The starting design is an 86-residue helical minibinder set against a hemerythrin-like domain-containing protein from Chaetothyriales. Every structure and binding effect described here is computed, and none has been measured.

Target sequence: MASTSPLPEDAATEQKASAAAAETLAEKSNAEPTLPKLSTQDFRTYNRLAVMMEAYHNHFRYTWNLLYRTCETGSRPAGMSLRAFISQGLHLCHALTIHHTIEEQHIFPELAERMPAFAPKDHLISQHEAIHEGLEKLEEYLGSCRTGEKEFRLPELKAVMDTFGEVLWAHLDDEVKMLGAENMRKHWSKQEILSMNW

Starting binder sequence: MSRRERLEQRLRDLIEDLQAKIAELGRLIEELQGNIRKMNSVPEGGEAWLNYRLAVLFSIAAVIVAIAEVKEYIRSIQKYIRMLKE

Folding the sequences together gives this model.
């Protein structure tokens, strides 16, 4: 599941977030205006960035789970050498670092014009900083194992991953939620979404 | 296997991995070029243009990751060469 499919945003549990859930949401949001229901077409337009980001995030989740599940079970995936396994972990470090750099340089500044959550002093970039700190340790450990400077040991890998796994998984969810159609429609028109430079 | 023989084998493995990554980088650069050409072949701002622009962004990201990995293999190879000089 985590390997290929994007999350269905309003799917499964949530076909109309049952009538009871809808009533509860309306009651609790007495300070927020109730916006008209989006057509399917308009929803896709407003949700376009969330879909893109979720697809990227699912690749990170897949590699994280491959590493972490090996730490929990003691067994690498069938047919995967230790060298290939270490390379997967180093790839995760490089791919996440570049992903966050692209976000900070090319994506977040435009969003931050209207959405404070994407600003340099805010929640998402603070999560990036914590994740980057963990990725540096992970890269150093796995790099040392690749060169033979250190013996590879699953408990040591797990210990490094545990220093930042919680913030990483929260971040992967938080960013996509903030890019969701219902939030984006509060700050941008459809035409503005379609004219963004990404 | 002696220490020197172990180091020499790890060095050969790293060089093979570097060669494979460089080949992958070449393929990714070709994919990036193709996506740029497709983007330039359609009206700017249309739906097709926006989709190709996203493909260009992801192709750039893939190239950057491959470059970082090439650099890491080179750094590892340099470490092994220094260890063999001891």
């Amino acid at each position: 599941m985590a390997s290929t499919s994007p999350l269905p945003e309003d799917a499964a549990t949530e076909q109309k977030a049952s009538a009871a859930a809808a009533e509860t949401l309306a009651e609790k949001s007495n300070a927020e205006p109730t916006l008209p229901k989006l057509s399917t077409q308009d929803f896709r337009t407003y949700n376009r960035l969330a879909v893109m980001m979720e697809a990227y995030h699912n690749h990170f989740r897949y590699t994280w789970n491959l590493l972490y599940r090996t730490c929990e079970t003691g067994s690498r995936p069938a047919g995967m050498s230790l060298r290939a396994f270490i390379s997967q972990g180093l790839h995760l470090c490089h791919a996440l670092t570049i992903h966050h750099t692209i976000e900070e340089q090319h994506i977040f500044p435009e969003l931050a014009e209207r959405m404070p959550a994407f600003a340099p002093k805010d929640h998402l970039i603070s999560q990036h900083e914590a994740i980057h700190e963990g990725l540096e340790k992970l890269e150093e450990y796995l790099g040392s194992c690749r060169t033979g400077e250190k013996e590879f040991r699953l408990p040591e890998l797990k210990a490094v991953m545990d220093t930042f796994g919680e913030v990483l998984w929260a971040h992967l969810d938080d960013e996509v939620k903030m890019l969701g159609a219902e939030n984006m429609r509060k700050h941008w028109s459809k035409q503005e979404i379609l004219s963004m430079n990404w | 296997m002696s220490r020197r023989e172990r180091l020499e084998q790890r060095l050969r493995d790293l060089i093979e991995d570097l060669q494979a990554k460089i080949a992958e980088l070449g393929r990714l650069i070709e994919e990036l070029q193709g996506n740029i050409r497709k983007m330039n072949s359609v009206p700017e701002g249309g739906e097709a243009w926006l989709n190709y622009r996203l493909a260009v962004l992801f192709s750039i990201a893939a190239v950057i990751v491959a470059i970082a990995e090439v650099k890491e293999y080179i750094r590892s190879i340099q470490k092994y060469i220094r260890m063999l000089k001891e």

The binder's second helix makes most of the contact. Its Leu54 and Phe58 rest against target Met52, its middle crosses target His91, His94 and Ile98, and its far end reaches target Arg146 and Thr147. From the first helix, Asp13 and Asp17 form salt bridges with target Arg83. Each variant is made from, and compared with, the working design, meaning the best sequence so far.

## Variant 1: A61F

Binder Ala61, on the second helix, only grazes target Tyr56, Ile98 and Ile102. With phenylalanine in its place, predicted binding is much stronger, and this becomes the working design. The ring nestles among target Tyr56, Phe60, Ala95, Ile98 and His99, probably filling a largely hydrophobic pocket that a methyl group leaves empty. Binder Arg10 and Leu57 also gain contact with target Gly148 and Trp198, respectively.

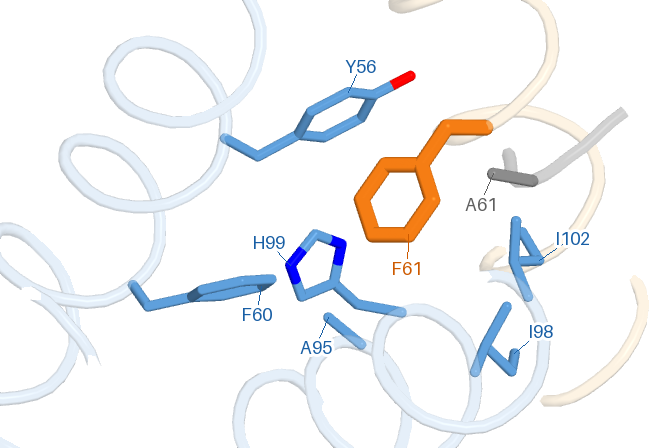
A61F, with the old side chain in gray, the new one in orange, and target Tyr56, Phe60, Ala95, Ile98, His99 and Ile102 in blue. In every panel, a dashed line is a polar contact in that particular model; a bond that most other predictions lack is treated as absent in the text.

## Variant 2: Y73K

Lysine replaces binder Tyr73, which hydrogen-bonds to target Ser87 and lies against Arg146. Predicted affinity falls sharply, so tyrosine stays. The variant cannot be placed reliably on the target. A plausible reason is that lysine removes a flat packing surface while bringing positive charge close to the arginine.

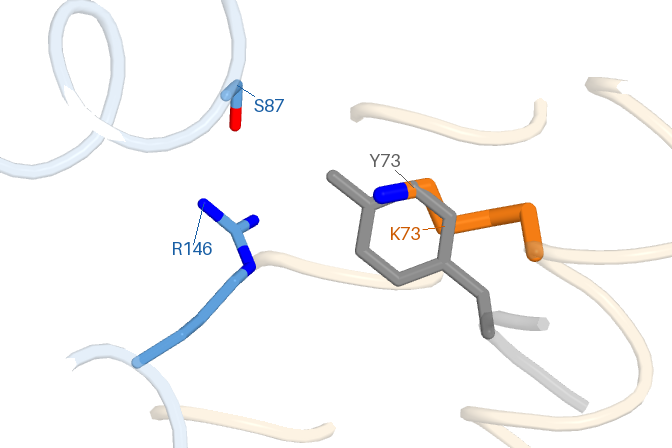
Y73K beside target Ser87 and Arg146.

## Variant 3: R53F

Binder Arg53 hydrogen-bonds to the backbone of target Met196 and Trp198, while sitting near the like charge of target Arg48. The phenylalanine variant is far less likely to bind, by the model, and is set aside. The binder adopts a different pose in which Phe53 has no consistent partner. The backbone bonds, which phenylalanine's ring cannot make, may be worth more than any relief from repulsion.

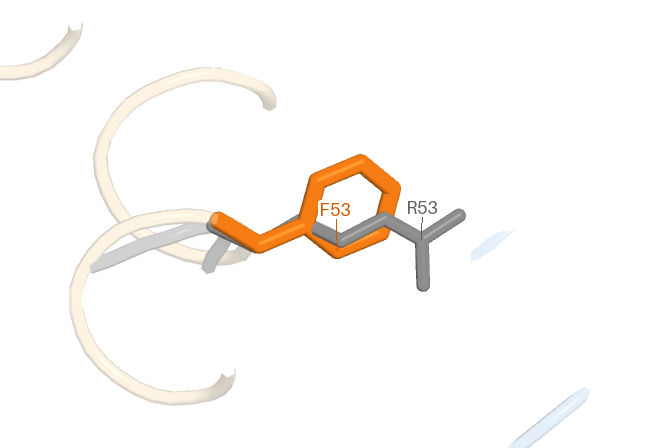
R53F, with the old binder laid onto the new pose and no target residue near enough to draw.

## Variant 4: E69D

Binder Glu69 packs against target His91 and His94 and hydrogen-bonds to His91. Shortening it to aspartate raises predicted affinity, and the replacement joins A61F in the working design. Asp69 hydrogen-bonds to both histidines, and binder Val65 and Ala68 gain packing in the same patch, although Arg10 leaves target Gly148. The shorter side chain seems to position its carboxylate better and let the helix settle closer.

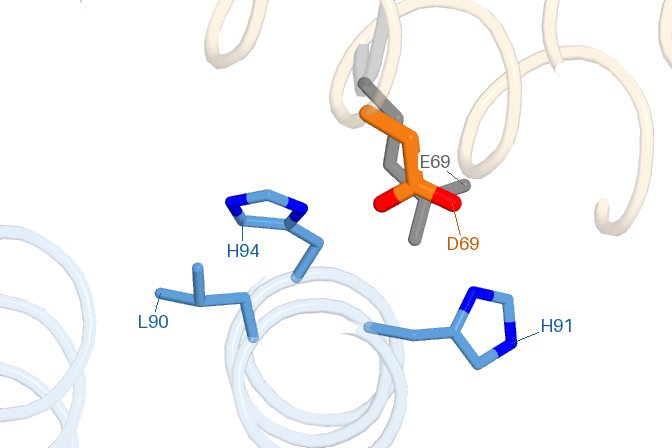
E69D with target Leu90, His91 and His94.

## Variant 5: D17W/Y80R

Binder Asp17 pairs with target Arg83, while binder Tyr80 rests on target Thr147 and hydrogen-bonds to its backbone. After both are replaced, predicted binding is much weaker, and neither replacement is kept. No dependable pose emerges. Losing the salt bridge could be responsible, as could adding positive charge near target Arg146, but the two effects cannot be separated here.

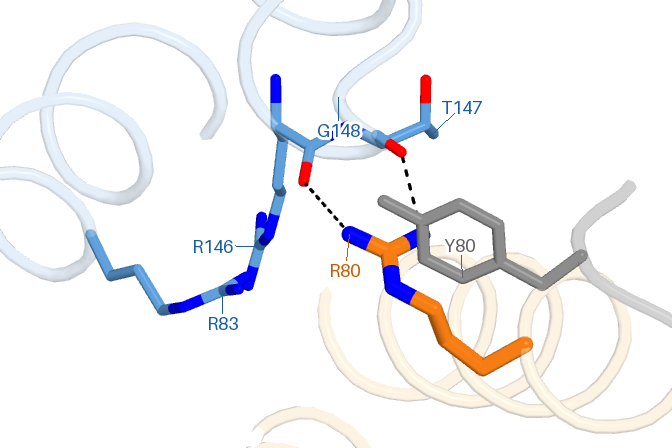
The Y80R replacement, with target Arg83, Arg146, Thr147 and Gly148.

## Variant 6: D17E

This replacement keeps the charge of binder Asp17, a partner of target Arg83, and lengthens the side chain by one carbon. Predicted affinity falls, and aspartate is retained. Glu17 hardly meets Arg83, while the positive binder Arg10 moves near that arginine and off target Thr147. Binder Phe58 also loses target Met52. The salt bridge apparently depends on geometry as well as charge.

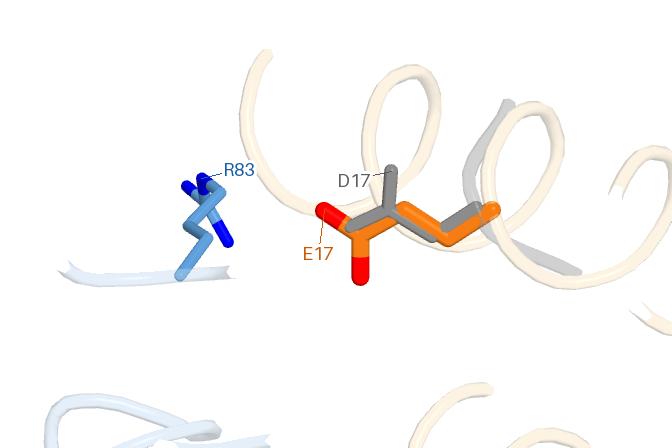
D17E next to target Arg83.

## Variant 7: L14D

On the first helix, binder Leu14 leans against target Arg146. Aspartate here leaves predicted binding about the same, so the working design keeps leucine. Asp14 forms a salt bridge with target Arg83 as binder Asp13 loses its own. Binder Glu72 gains a bridge to target Arg146, and Val65 parts from target His94. These gains and losses may roughly cancel.

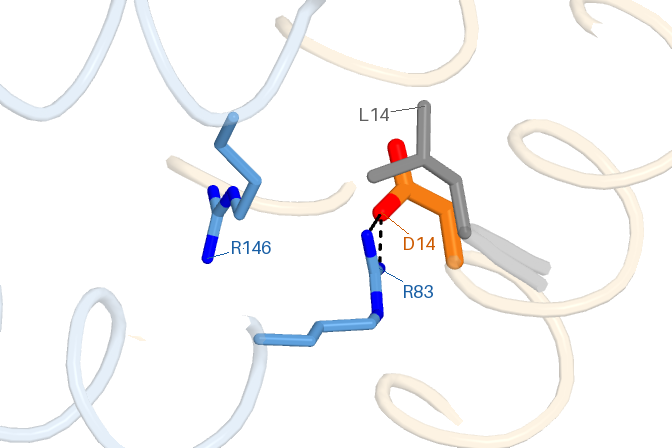
L14D with target Arg83 and Arg146.

## Variant 8: D17L

Leucine, similar to aspartate in branching but nonpolar, replaces binder Asp17 opposite target Arg83. By the model, this variant is much less likely to bind, and it is dropped. Its position on the target is uncertain. The likely cost is the salt bridge, since leucine offers the arginine neither a countercharge nor a hydrogen-bond acceptor.

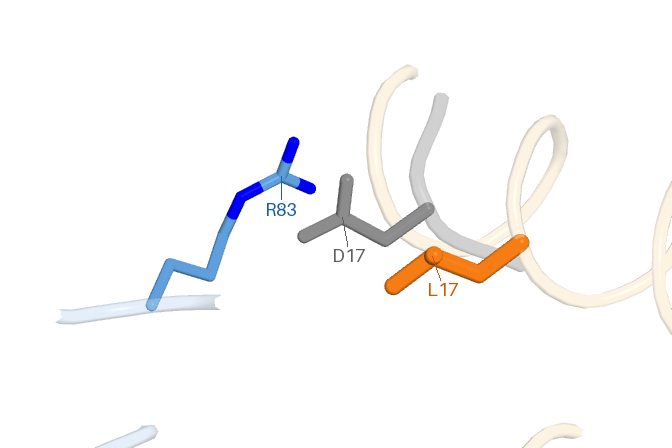
D17L alongside target Arg83.

## Variant 9: Y73F

In the working design, binder Tyr73 hydrogen-bonds to target Ser87 and Arg146 and also packs against the latter. Removing its hydroxyl makes little difference to predicted affinity, and tyrosine remains. Phe73 still lies on Arg146, now joined by binder Ser76, and binder Arg75 pairs with target Glu139. Together with Y73K, this suggests that the ring matters more than the hydrogen bonds.

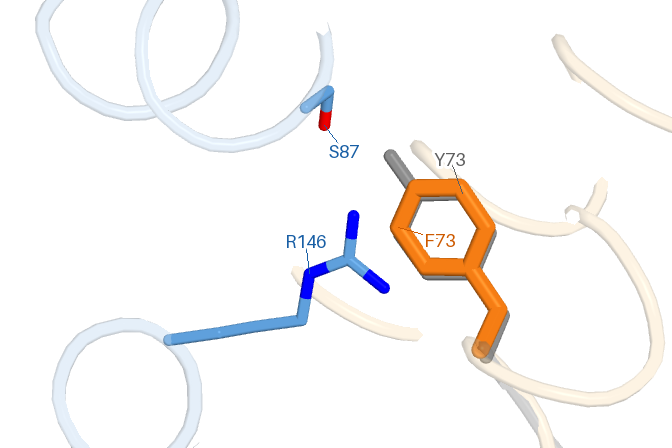
Y73F with target Ser87 and Arg146.

## Variant 10: D69N

Binder Asp69, hydrogen-bonded to target His91 and His94, becomes its neutral amide counterpart. The result is much weaker predicted binding, so Asp69 stays. Asparagine bonds only to His94, and some packing is lost, including that of binder Phe58 on target Ala55. Since the two side chains are nearly equal in size, the histidines probably favor the carboxylate's charge or its two acceptor oxygens.

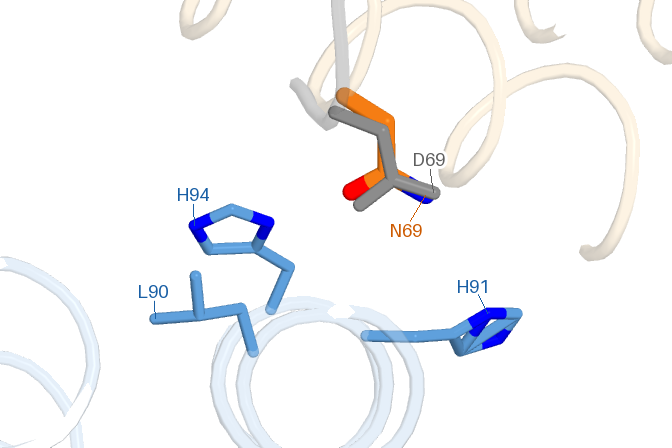
D69N near target Leu90, His91 and His94.

## Variant 11: E72L

Binder Glu72 lies against target His94, close to the like charge of target Glu139. With leucine there, predicted affinity falls steeply, and the working design is unchanged. Leu72 touches target Leu90, His94 and Arg146, but binder Phe58 loses target Met52 and binder Val65 loses His94. The branched side chain may disturb the seating of the helix, though the contacts do not fully explain so large a drop.

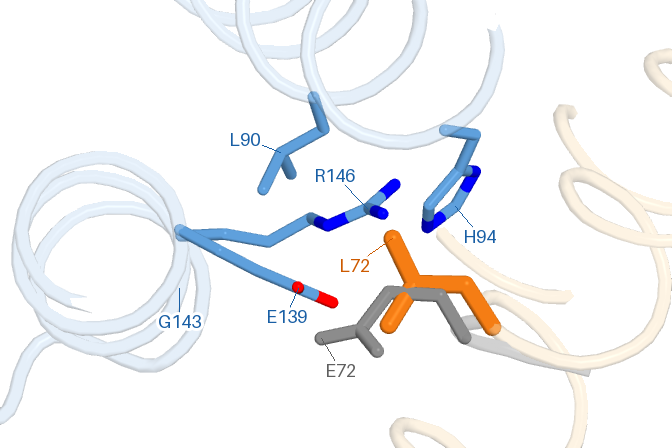
E72L among target Leu90, His94, Glu139, Gly143 and Arg146.

## Variant 12: F58L/D69N

Binder Phe58 covers target Met52, Ala55 and Tyr56, and binder Asp69 links target His91 and His94. Replacing both makes binding far less likely, by the model, and the pair is discarded. Leu58 no longer reaches Met52, and Asn69 again bonds only to His94. D69N alone already causes a large predicted loss, so the effect of F58L remains unknown.

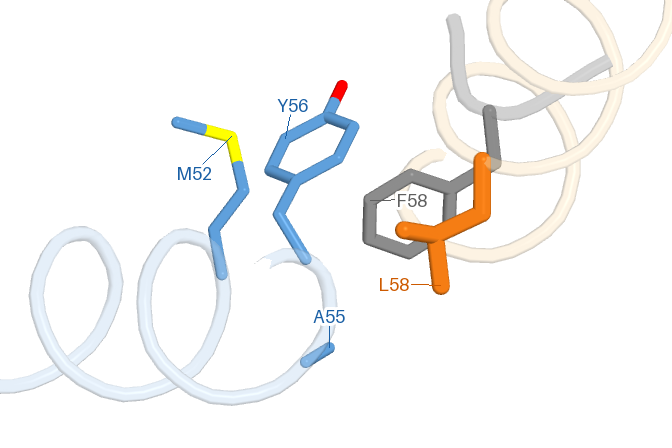
The F58L replacement, with target Met52, Ala55 and Tyr56.

## Variant 13: E47D/D69Y

Binder Glu47, which brushes target Gln41 and Arg44, is shortened, while tyrosine replaces Asp69 at the target's histidine pair. Predicted binding is far weaker, and neither change is carried forward. The model finds no convincing arrangement for the complex. Given the other results at position 69, a bulky, uncharged tyrosine is the likelier cause, although E47D is not tested alone.

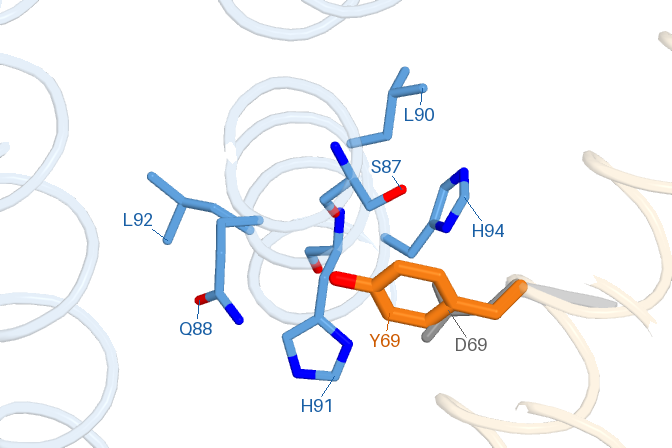
D69Y laid onto the earlier design's pose, with target residues including Ser87, Leu90, His91 and His94.

## Variant 14: E72R

This replacement reverses the charge of binder Glu72, which contacts target His94 near Glu139. Predicted affinity drops a long way, so glutamate is kept. There is no trustworthy pose from which to read contacts. Arginine could in principle pair with Glu139, but target Arg146 is also nearby and may repel it, or the larger side chain may not fit.

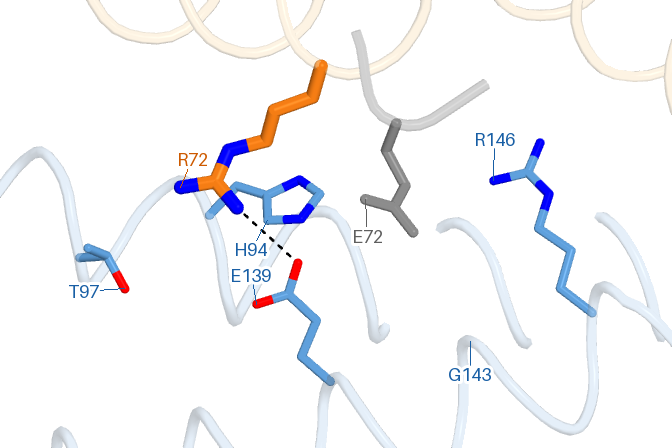
E72R with target His94, Thr97, Glu139, Gly143 and Arg146.

## Variant 15: I64L/Y80V

Binder Ile64 touches target Ile98, and binder Tyr80 meets target Thr147 through packing and a bond to its backbone. With leucine and valine in these positions, predicted binding is stronger, and both enter the working design. Each keeps its packing partner, though the tyrosine's hydrogen bond disappears. Binder Arg10 now bonds to the backbone of target Cys145 and Arg146 and touches Gly148. The smaller valine may make room for Arg10, but neither replacement can be credited alone.

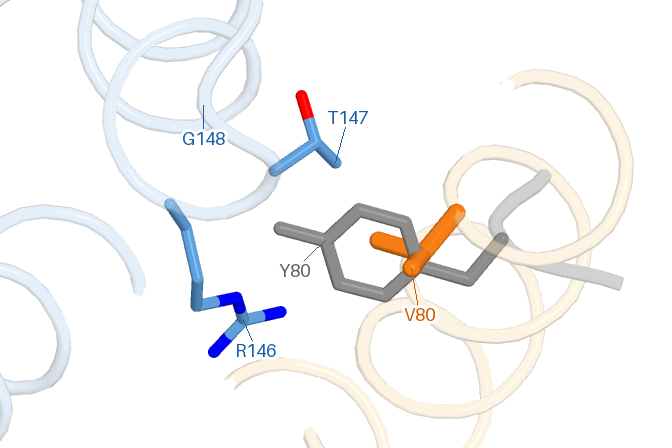
The Y80V replacement, with target Arg146, Thr147 and Gly148.

## Variant 16: D17T

Threonine, small and polar but uncharged, takes the place of binder Asp17 across from target Arg83. Predicted binding weakens, and the replacement is not adopted. Thr17 makes no lasting target contact, and binder Val65 and Glu72 each lose an interaction with target His94. As with glutamate and leucine here, the missing salt bridge is the simplest explanation.

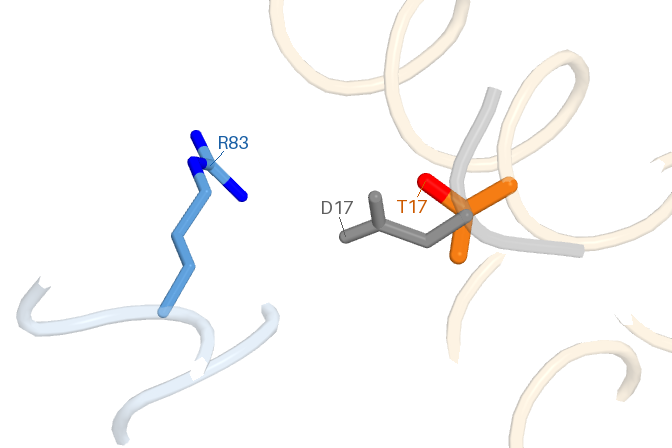
D17T with target Arg83.

## Variant 17: R10I

Binder Arg10 bonds to the backbone of target Cys145 and Arg146 and lies along Thr147 and Gly148. Predicted affinity holds roughly steady with isoleucine, and arginine stays in the working design. Ile10 keeps only the contact with Thr147. The lost hydrogen bonds may contribute little net energy, perhaps because water can replace them, which also cautions against using them to explain the gain from I64L/Y80V.

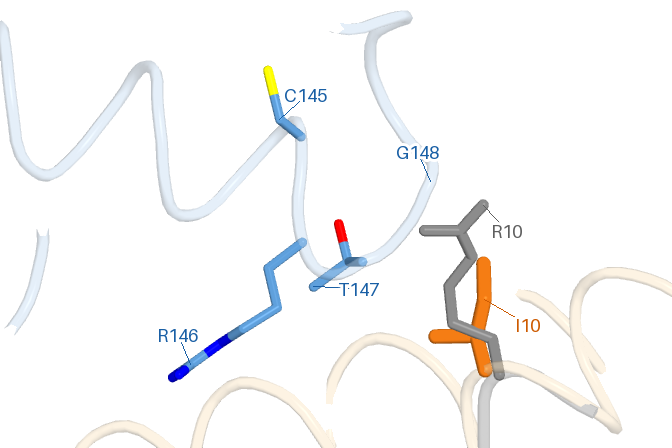
R10I beside target Cys145, Arg146, Thr147 and Gly148.

## Variant 18: E72M

Binder Glu72 now hydrogen-bonds to target His94, packs against it and Glu139, and bonds through its own backbone to target Arg146. The methionine variant is about as likely to bind, by the model, and the working design stands. Met72 contacts target Leu90, His94 and Glu139, so a negative charge appears dispensable. A flexible, neutral chain may fit where branched leucine and positive arginine do not, although those were tried in an earlier working design.

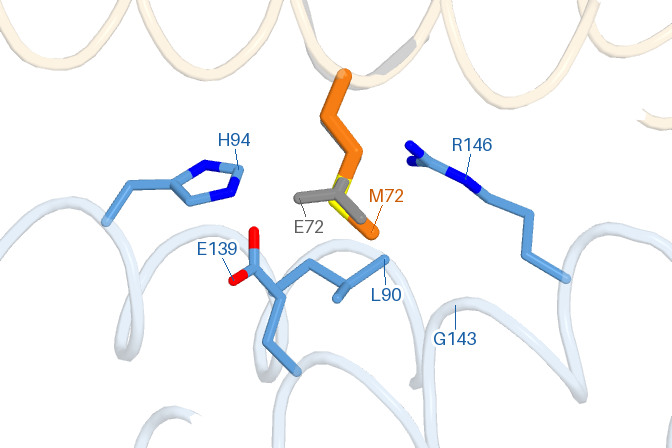
E72M among target Leu90, His94, Glu139, Gly143 and Arg146.

## The design and its target

The best design of the series carries A61F/I64L/E69D/Y80V. Its predicted binding is much stronger than that of the start, and its interface is modelled with confidence.

Final binder sequence: MSRRERLEQRLRDLIEDLQAKIAELGRLIEELQGNIRKMNSVPEGGEAWLNYRLAVLFSIFAVLVAIADVKEYIRSIQKVIRMLKE

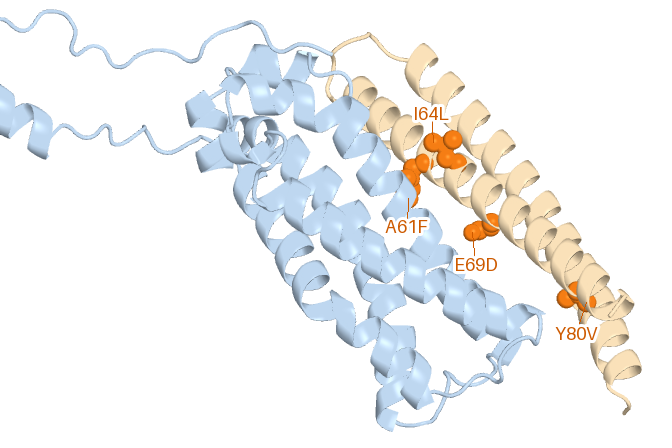
The whole final complex, with the target in pale blue, the binder in pale orange, and side chains that differ from the start as orange spheres.

The predictions favor a helix with a hydrophobic face centered on binder Phe61, whose ring occupies the pocket formed by target Tyr56, Phe60, Ala95, Ile98 and His99. Binder Leu54, Leu57, Phe58, Leu64 and Val65 extend that face, though their separate contributions are untested. Leu64 and Val80 are favored as a pair.

Around this core, the model prefers short acidic side chains at two binder positions: Asp69 for target His91 and His94, and Asp17 for target Arg83. It also favors an aromatic ring at binder position 73 against target Arg146, and Arg53 reaching the backbone near the target's C terminus. Binder positions 10 and 14 tolerate the replacements tried, and position 72 accepts glutamate or methionine.

By these predictions, the binder changes to avoid are lengthening or neutralizing either aspartate, placing lysine at 73 or phenylalanine at 53, and putting leucine or arginine at 72.